User: The target is a DUF4180 domain-containing protein from Devosia ginsengisoli: MIVVPVSRLAPGFLDLSTRIAGEVFQKMEQYSRRLVIQGDIAVEVAASKALHDFVYETNRRGHHLFVPDHESLIARLG
The starting binder is a nanobody: DVQLQESGGGLVQAGGSLRLSCAASGSLLKADEVGWWRQAPGKEREFVARIGFLGIVDLADSVKGRFTISIDSAENTLALQMNRLKPEDTAVYYCFARDGGNYWGQGTQVTVSS

The predicted pose of the binder on its target:
Amino acid sequence: MIVVPVSRLAPGFLDLSTRIAGEVFQKMEQYSRRLVIQGDIAVEVAASKALHDFVYETNRRGHHLFVPDHESLIARLG
Amino acid sequence: DVQLQESGGGLVQAGGSLRLSCAASGSLLKADEVGWWRQAPGKEREFVARIGFLGIVDLADSVKGRFTISIDSAENTLALQMNRLKPEDTAVYYCFARDGGNYWGQGTQVTVSS
């Protein structure tokens, strides 16, 4: 499992039209690695339906995760 | 084989800004690593910035807060935005990509005058 703070990610990662997130998640699937994006992205999610839907479906599947903070990650892993 | 071509270098006064661009023949998003290195006269080539396999940005301590690295996926170019430039930033800047092998551009000169 790889935990990446949102602040460490390339500009435009949360803008799905840049395809940066898509390539990163595809690489994680190819490596059979679980990816966790950790940080508060509420503003970005509220501003983009595409991002909202992507985050929702990612968390619903539960393999890769978007979590707001470390405590939320620990609770989710449970 | 990845071909890399830098542009945007030049002469700028201290405190100024410059934007470097690197055009690539292969997909920058699919590469293992893309980045910028620099070499000042009489010094070894040194790391400046990269976007790694996971999309994680790493910056050299000397440029943190001043430089930003980004990919323009539509143009397939790697950019380095350099702000608050100092004479110590004077160097030849090289675009770098790792994608099955290591690939370098020919370099672009950046000169910062006091």
């Amino acid at each position: 499992m790889i935990v990446v703070p949102v602040s460490r990610l390339a500009p435009g990662f949360l803008d799905l039209s840049t395809r940066i997130a898509g390539e990163v998640f595809q690489k994680m699937e190819q490596y059979s690695r679980r990816l966790v994006i950790q940080g508060d992205i509420a503003v970005e999610v509220a501003a983009s339906k595409a991002l909202h839907d992507f985050v929702y479906e990612t968390n619903r599947r539960g393999h890769h995760l978007f979590v707001p903070d470390h405590e939320s990650l620990i609770a989710r892993l449970g | 084989d990845v071909q890399l071509q830098e542009s945007g270098g030049g002469l700028v006064q201290a405190g100024g800004s410059l934007r470097l661009s690197c055009a690539a023949s292969g997909s920058l998003l699919k590469a293992d690593e893309v980045g910028w290195w620099r070499q000042a006269p009489g010094k070894e080539r040194e790391f400046v910035a990269r976007i790694g396999f996971l999309g994680i940005v790493d910056l050299a301590d000397s440029v943190k807060g001043r430089f930003t690295i980004s990919i323009d996926s539509a143009e397939n170019t790697l950019a380095l935005q350099m702000n608050r430039l100092k004479p110590e930033d004077t160097a030849v800047y090289y675009c770098f990509a790792r994608d099955g092998g290591n690939y370098w551009g020919q370099g672009t000169q950046v000169t910062v005058s006091s």
Where do they meet?

Advisor: Binder CDR2 pairs with the backbone of target Arg8 and Ala10 and covers target Ile2, Val4, Lys27, Met28 and Tyr31. CDR1 sits around target Glu23. Numbering is sequential along each chain, not an antibody scheme. All structures and outcomes here are computed, not measured.

User: The first step is p.Leu54Ile with p.Ile56Arg, in CDR2. Binder Leu54 touches target Ile2 and Met28; Ile56 touches target Val4 and Arg8. Does the variant hold on as well as before?

Advisor: No, it is predicted to hold on far less well, so the start remains the baseline. Ile54 adds target Val4, while Arg56 keeps its packing but puts a positive charge beside target Arg8. Repulsion may contribute here, though neither change is isolated.

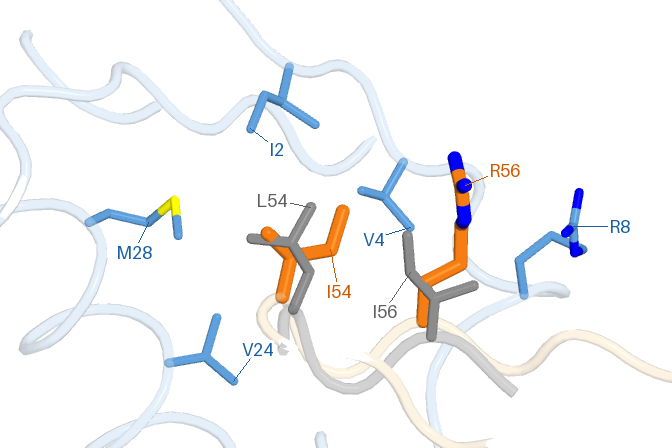
Changes p.Leu54Ile and p.Ile56Arg near target Val4 and Arg8, with old side chains gray, new ones orange and target residues blue. In every panel, a dashed line is a polar contact in that particular model; some don't hold up in repeat predictions, and the text doesn't count them.

User: Binder Gly55 hydrogen-bonds to target Ala10, and Asp58 forms a salt bridge with target Arg8. Do p.Gly55Met and p.Asp58Gln make a better binder?

Advisor: Yes, a far better one in the prediction, and both enter the baseline. Met55 keeps the backbone bond and reaches target Ile20 and Val24, while Gln58 has no lasting contact. Binder Leu54 also gains target Val24, though Leu29 and Phe53 lose some contacts. Burying more hydrophobic surface plausibly outweighs the lost bridge.

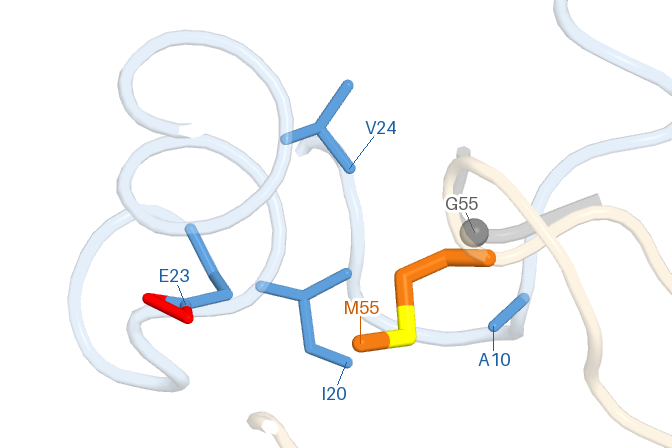
Change p.Gly55Met near target Ala10, Ile20 and Val24.

User: Binder Leu54 now touches target Ile2, Val24 and Met28; Val57 meets target Arg8 and Ala10. Do p.Leu54Pro and p.Val57Thr enhance affinity?

Advisor: No, predicted affinity is greatly diminished. Thr57 adds hydrogen bonding to target Arg8, but Pro54 retains only target Met28. Proline may cover this patch poorly and constrain the loop.

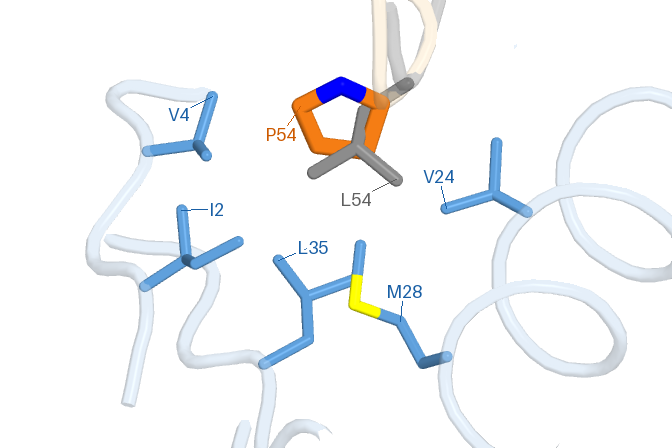
Change p.Leu54Pro near target Ile2, Val24 and Met28.

User: Does p.Leu54Pro strengthen binding when paired with p.Ile56His, replacing the isoleucine against target Val4 and Arg8?

Advisor: No, modelled binding gets much weaker. Pro54 touches target Val4 and Met28, and His56 only grazes target Val4 and Arg8. Thinner hydrophobic packing is a likely cause.

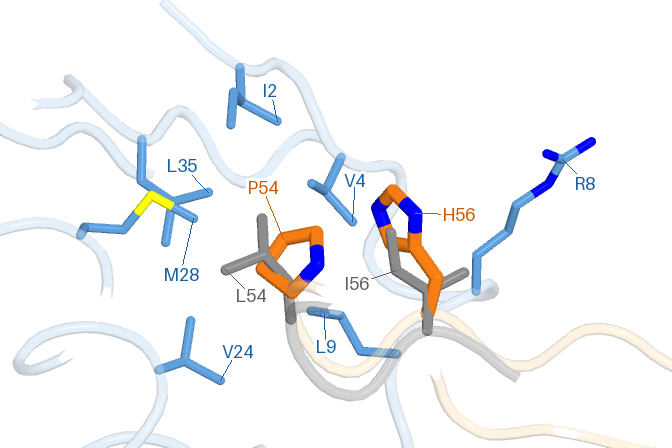
Changes p.Leu54Pro and p.Ile56His near target Val4, Arg8 and Met28.

User: Binder residues 55 to 57 span target Val4, Arg8, Ala10, Ile20 and Val24. With p.Met55Arg, p.Ile56Trp and p.Val57Trp, does the nanobody hold on as well?

Advisor: No, its predicted hold is far poorer. No reliable arrangement emerges, so crowding and lost methionine packing are only possibilities.

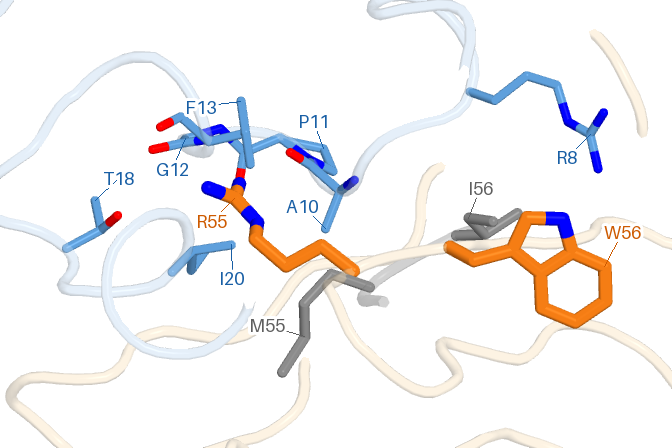
Changes p.Met55Arg and p.Ile56Trp laid onto the baseline pose, near target Arg8, Ala10 and Ile20.

User: In CDR1, Leu29 rests on target Arg19 and Glu23, and Lys30 forms a salt bridge with that glutamate. CDR2's Ile56 meets target Val4 and Arg8. Do p.Leu29Phe, p.Lys30Arg and p.Ile56Val make a better binder?

Advisor: No, a much worse one is predicted. Although charge and hydrophobic character are preserved, the binder's placement is too uncertain for contacts to explain why.

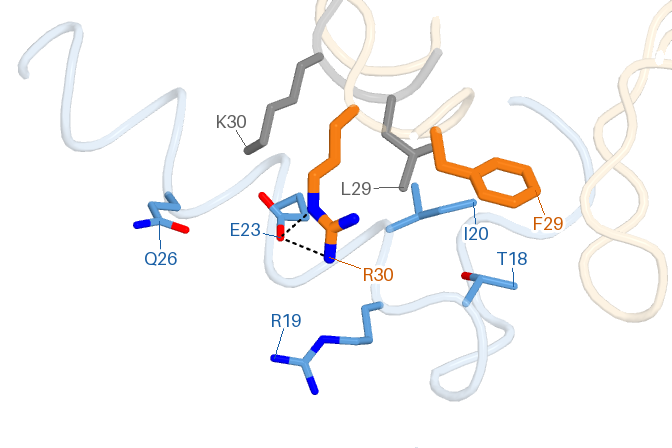
Changes p.Leu29Phe and p.Lys30Arg near target Arg19 and Glu23.

User: Binder Met55 covers target Ile20 and Val24, and Val57 lies against target Ala10. Do p.Met55Phe and p.Val57Trp enhance affinity?

Advisor: No, computed affinity falls sharply. Phe55 keeps methionine's contacts, and Trp57 adds packing against target Arg8 and Pro11 and a hydrogen bond to target Ser7's backbone. These contacts don't explain the loss.

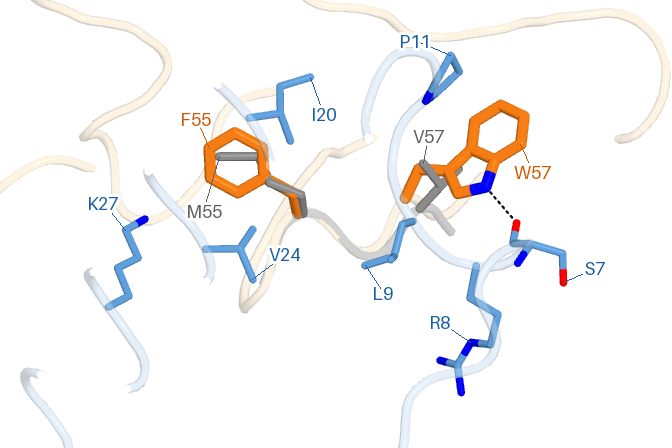
Changes p.Met55Phe and p.Val57Trp near target Ser7, Pro11 and Ile20.

User: Binder Leu54 touches target Ile2, Val24 and Met28, while Gln58 has no stable partner. Do p.Leu54Ile and p.Gln58Glu strengthen binding?

Advisor: Yes, predicted binding strengthens, and both join the baseline. Ile54 touches only target Met28 and Glu58 remains unpartnered, but binder Leu29 and Phe53 gain backbone hydrogen bonds to target Lys27, against which Phe53 also packs. The loops may settle better around that lysine.

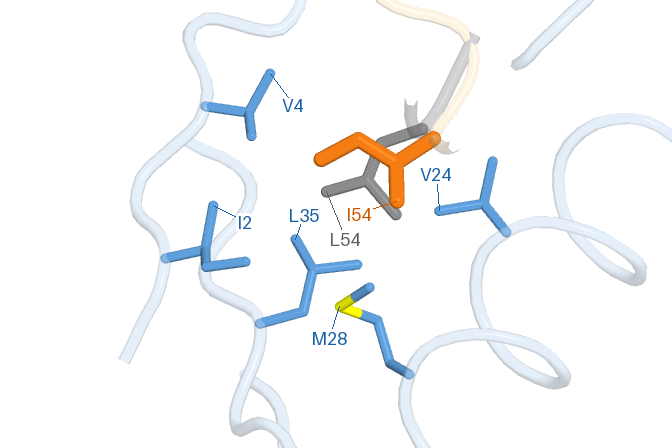
Change p.Leu54Ile near target Ile2, Val24 and Met28.

User: Binder Lys30 pairs with target Glu23, and Phe53 lies against target Lys27 and Tyr31. With p.Lys30Pro and p.Phe53Ser, is the hold as good?

Advisor: No, it is expected to be far weaker. No dependable pose appears, but giving up both a charge pair and an aromatic ring could account for the drop.

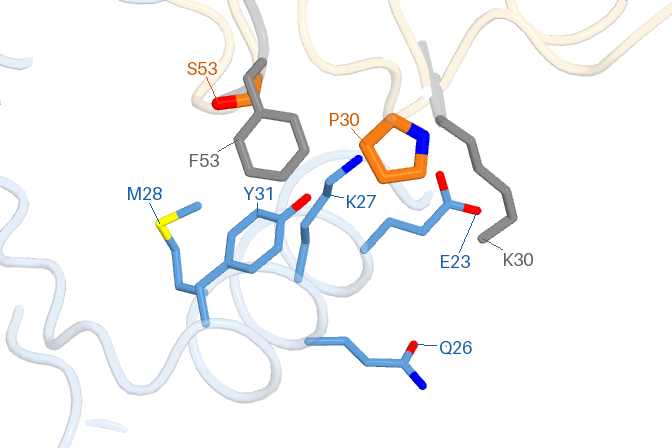
Changes p.Lys30Pro and p.Phe53Ser near target Glu23, Lys27 and Tyr31.

User: Do p.Phe53Gln and p.Ile56Val make a better binder, replacing that ring and the isoleucine on target Val4 and Arg8?

Advisor: No, a worse one, as modelled. Gln53 keeps only the backbone bond to target Lys27, and Val56 misses target Val4. Reduced packing probably matters.

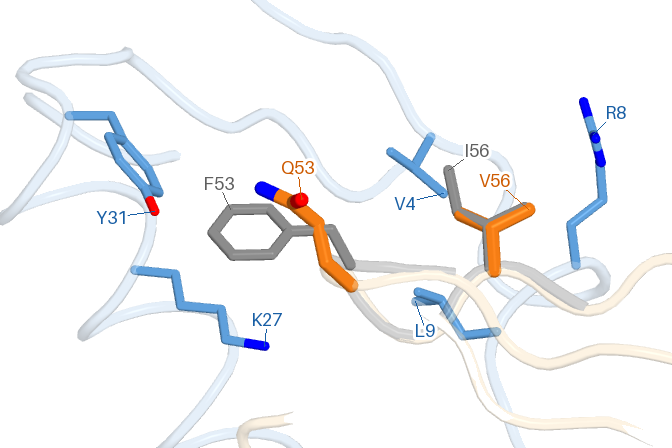
Changes p.Phe53Gln and p.Ile56Val near target Val4, Arg8 and Tyr31.

User: Binder Phe53 and Ile54 together cover target Lys27, Met28 and Tyr31. Do p.Phe53Ser and p.Ile54Val enhance affinity?

Advisor: No, predicted affinity is much diminished. Val54 still touches target Met28 and Ser53 keeps the backbone bond, but the ring's packing disappears. Serine seems too small to replace it.

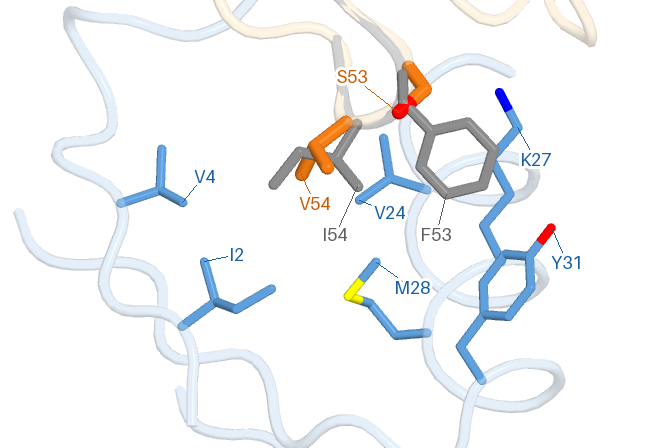
Changes p.Phe53Ser and p.Ile54Val near target Lys27, Met28 and Tyr31.

User: Binder Leu29 contacts target Arg19, Glu23 and Lys27; Ile54 contacts target Met28. Do p.Leu29Tyr and p.Ile54Leu strengthen binding?

Advisor: No, computed binding gets far weaker, with no trustworthy placement. Earlier baselines accommodate Leu54, so suspicion falls on the bulky tyrosine, although this step doesn't isolate it.

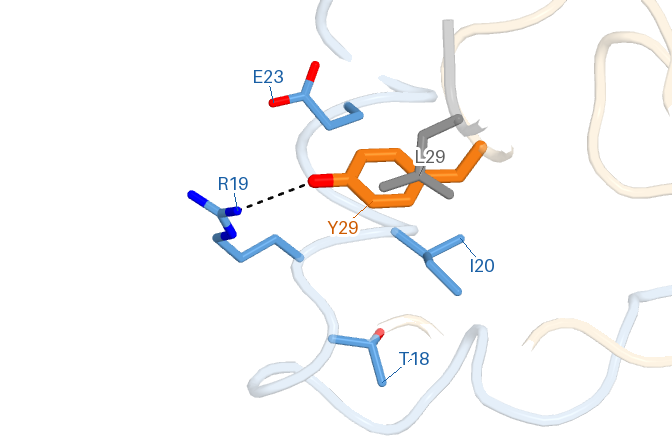
Change p.Leu29Tyr near target Arg19, Ile20 and Glu23.

User: Binder Lys30 meets target Glu23, Ile51 meets target Ala10, and Phe53 meets target Lys27 and Tyr31. With p.Lys30Asn, p.Ile51Phe and p.Phe53Trp, does it hold on as well?

Advisor: No, far less well in the prediction. The complex is too uncertain to read contacts from; the missing positive charge or crowding at binder position 51 might contribute.

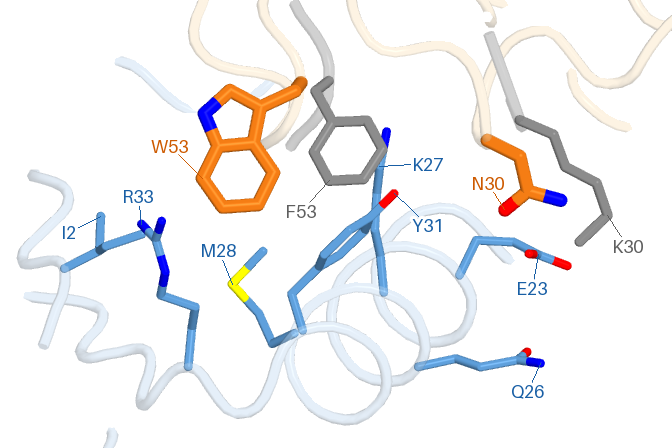
Changes p.Lys30Asn and p.Phe53Trp near target Glu23, Lys27 and Tyr31.

User: Binder Met55 covers target Ile20 and Val24, and Ile56 covers target Val4 and Arg8. Do p.Met55Phe and p.Ile56Thr improve the binder?

Advisor: No, it is predicted to be worse. Phe55 adds packing against target Ala10 and Glu23, while Thr56 merely brushes target Val4, Arg8 and Leu9. The smaller, polar threonine may lose more than the ring supplies.

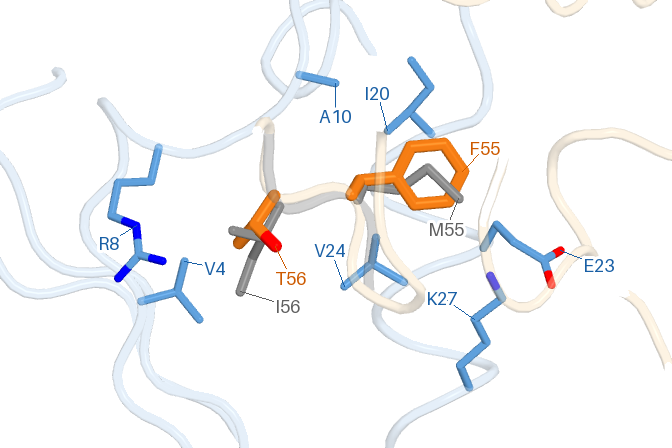
Changes p.Met55Phe and p.Ile56Thr near target Val4, Arg8 and Ile20.

User: Do p.Phe53Asn and p.Ile56Leu enhance affinity, replacing that same isoleucine and the ring on target Lys27 and Tyr31?

Advisor: No, modelled affinity is diminished. Leu56 preserves isoleucine's contacts, while Asn53 trades ring packing for a hydrogen bond to target Tyr31. That exchange looks unfavorable, perhaps because water competes for polar groups.

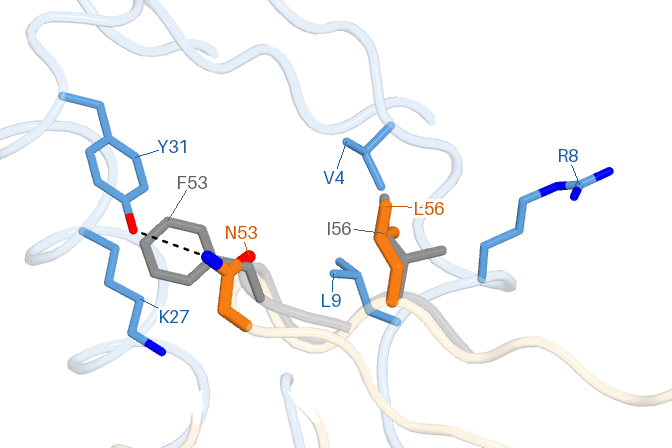
Changes p.Phe53Asn and p.Ile56Leu near target Val4, Lys27 and Tyr31.

User: Binder Met55 and Ile56 still rest on target Ile20, Val24, Val4 and Arg8. Do p.Met55Val and p.Ile56Val strengthen binding?

Advisor: No, predicted binding weakens. Those contacts persist, and Val55 adds packing against target Ala10 and Phe13. The contacts offer no clear explanation, though shorter side chains may fit less snugly.

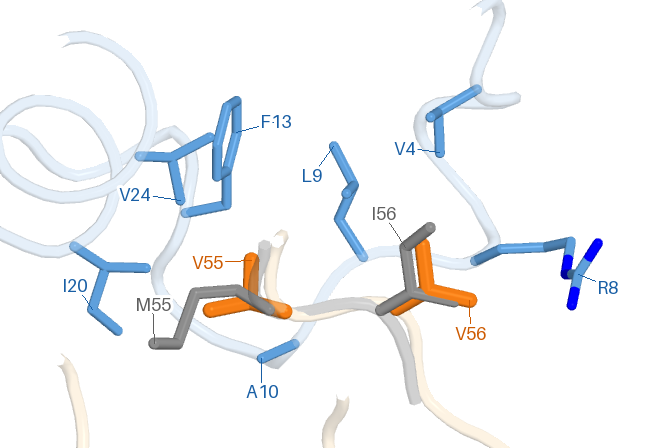
Changes p.Met55Val and p.Ile56Val near target Val4, Phe13 and Val24.

User: Binder Gly52 has no regular partner, Phe53 touches target Lys27 and Tyr31, and Ile56 touches target Val4 and Arg8. With p.Gly52Asp, p.Phe53Trp and p.Ile56Arg, does it hold on as well?

Advisor: Yes, and even better in the prediction, so all three enter the baseline. Trp53 keeps the ring's contacts and adds target Met28, while binder Ile54 gains target Ile2. Asp52 makes no persistent contact, and Arg56 rests on target Val4, near the like-charged target Arg8. Broader aromatic packing may outweigh any repulsion, but no single change can take the credit.

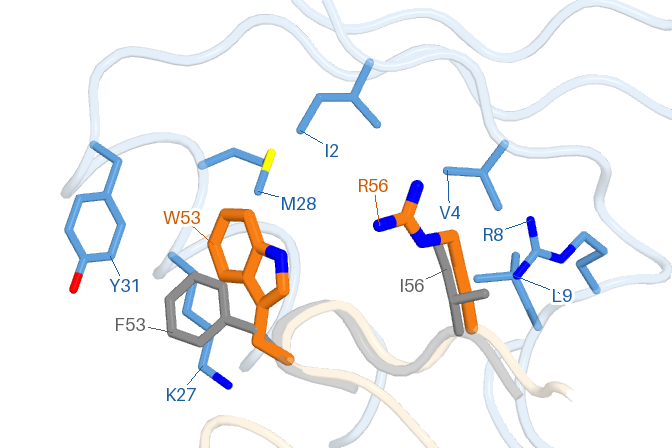
Changes p.Phe53Trp and p.Ile56Arg near target Arg8, Met28 and Tyr31.

User: Binder Leu29 lies against target Arg19 and Glu23, and Ile54 against target Ile2 and Met28. Do p.Leu29Ile and p.Ile54Tyr make a better binder?

Advisor: No, a far worse one is predicted. Ile29 swaps target Arg19 for Ile20, and Tyr54 keeps the same partners, but the binder shifts. Its Lys30 loses the bridge to target Glu23, and Met55 loses target Ile20. The new shapes may push it out of register.

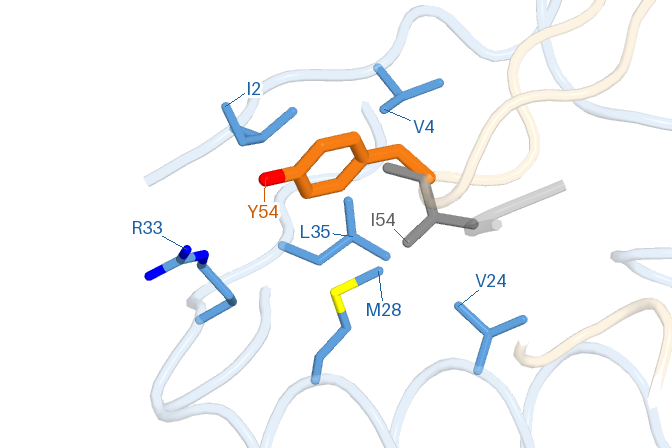
Change p.Ile54Tyr near target Ile2, Val24 and Met28.

User: Which design comes out best?

Advisor: The baseline from step 17: DVQLQESGGGLVQAGGSLRLSCAASGSLLKADEVGWWRQAPGKEREFVARIDWIMRVELADSVKGRFTISIDSAENTLALQMNRLKPEDTAVYYCFARDGGNYWGQGTQVTVSS
It carries p.Gly52Asp, p.Phe53Trp, p.Leu54Ile, p.Gly55Met, p.Ile56Arg and p.Asp58Glu relative to the start. Its predicted binding is far better, with a confidently modelled interface.

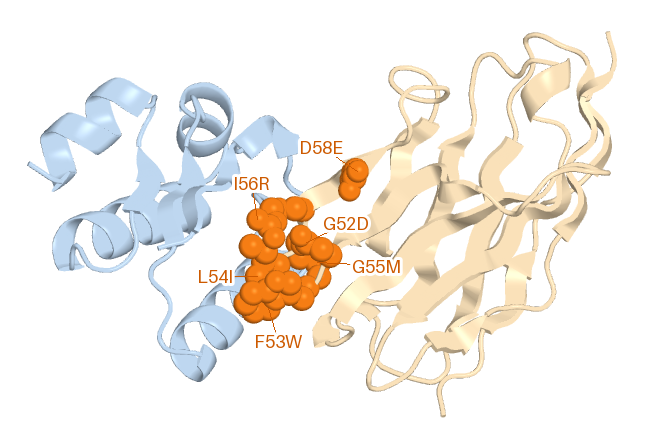
The final complex, with the target pale blue, the binder pale orange and side chains that differ from the start as orange spheres.

User: What does this target want from a binder?

Advisor: The predictions favor a CDR2 that bonds through the backbone of residues 55 and 57 to target Ala10 and Arg8 while covering the neighboring hydrophobic surface. That means an aromatic ring at binder 53 against target Lys27, Met28 and Tyr31, isoleucine or leucine at 54 against target Met28, flexible methionine at 55 over target Ile20 and Val24, and compact valine at 57. In CDR1, they favor keeping Leu29, and Lys30 for its bridge to target Glu23.

Binder position 56 depends on context: isoleucine and arginine both reach target Val4, but arginine appears in both a loss and a gain. The acidic residues at binder 52 and 58 have no steady contacts, so their role is unclear.

The predictions disfavor small or polar residues at binder 53, proline or tyrosine at 54, and aromatic bulk at 29, 55 or 57. Because every step combines changes, these preferences remain inferences, and extra contacts alone do not ensure better predicted binding.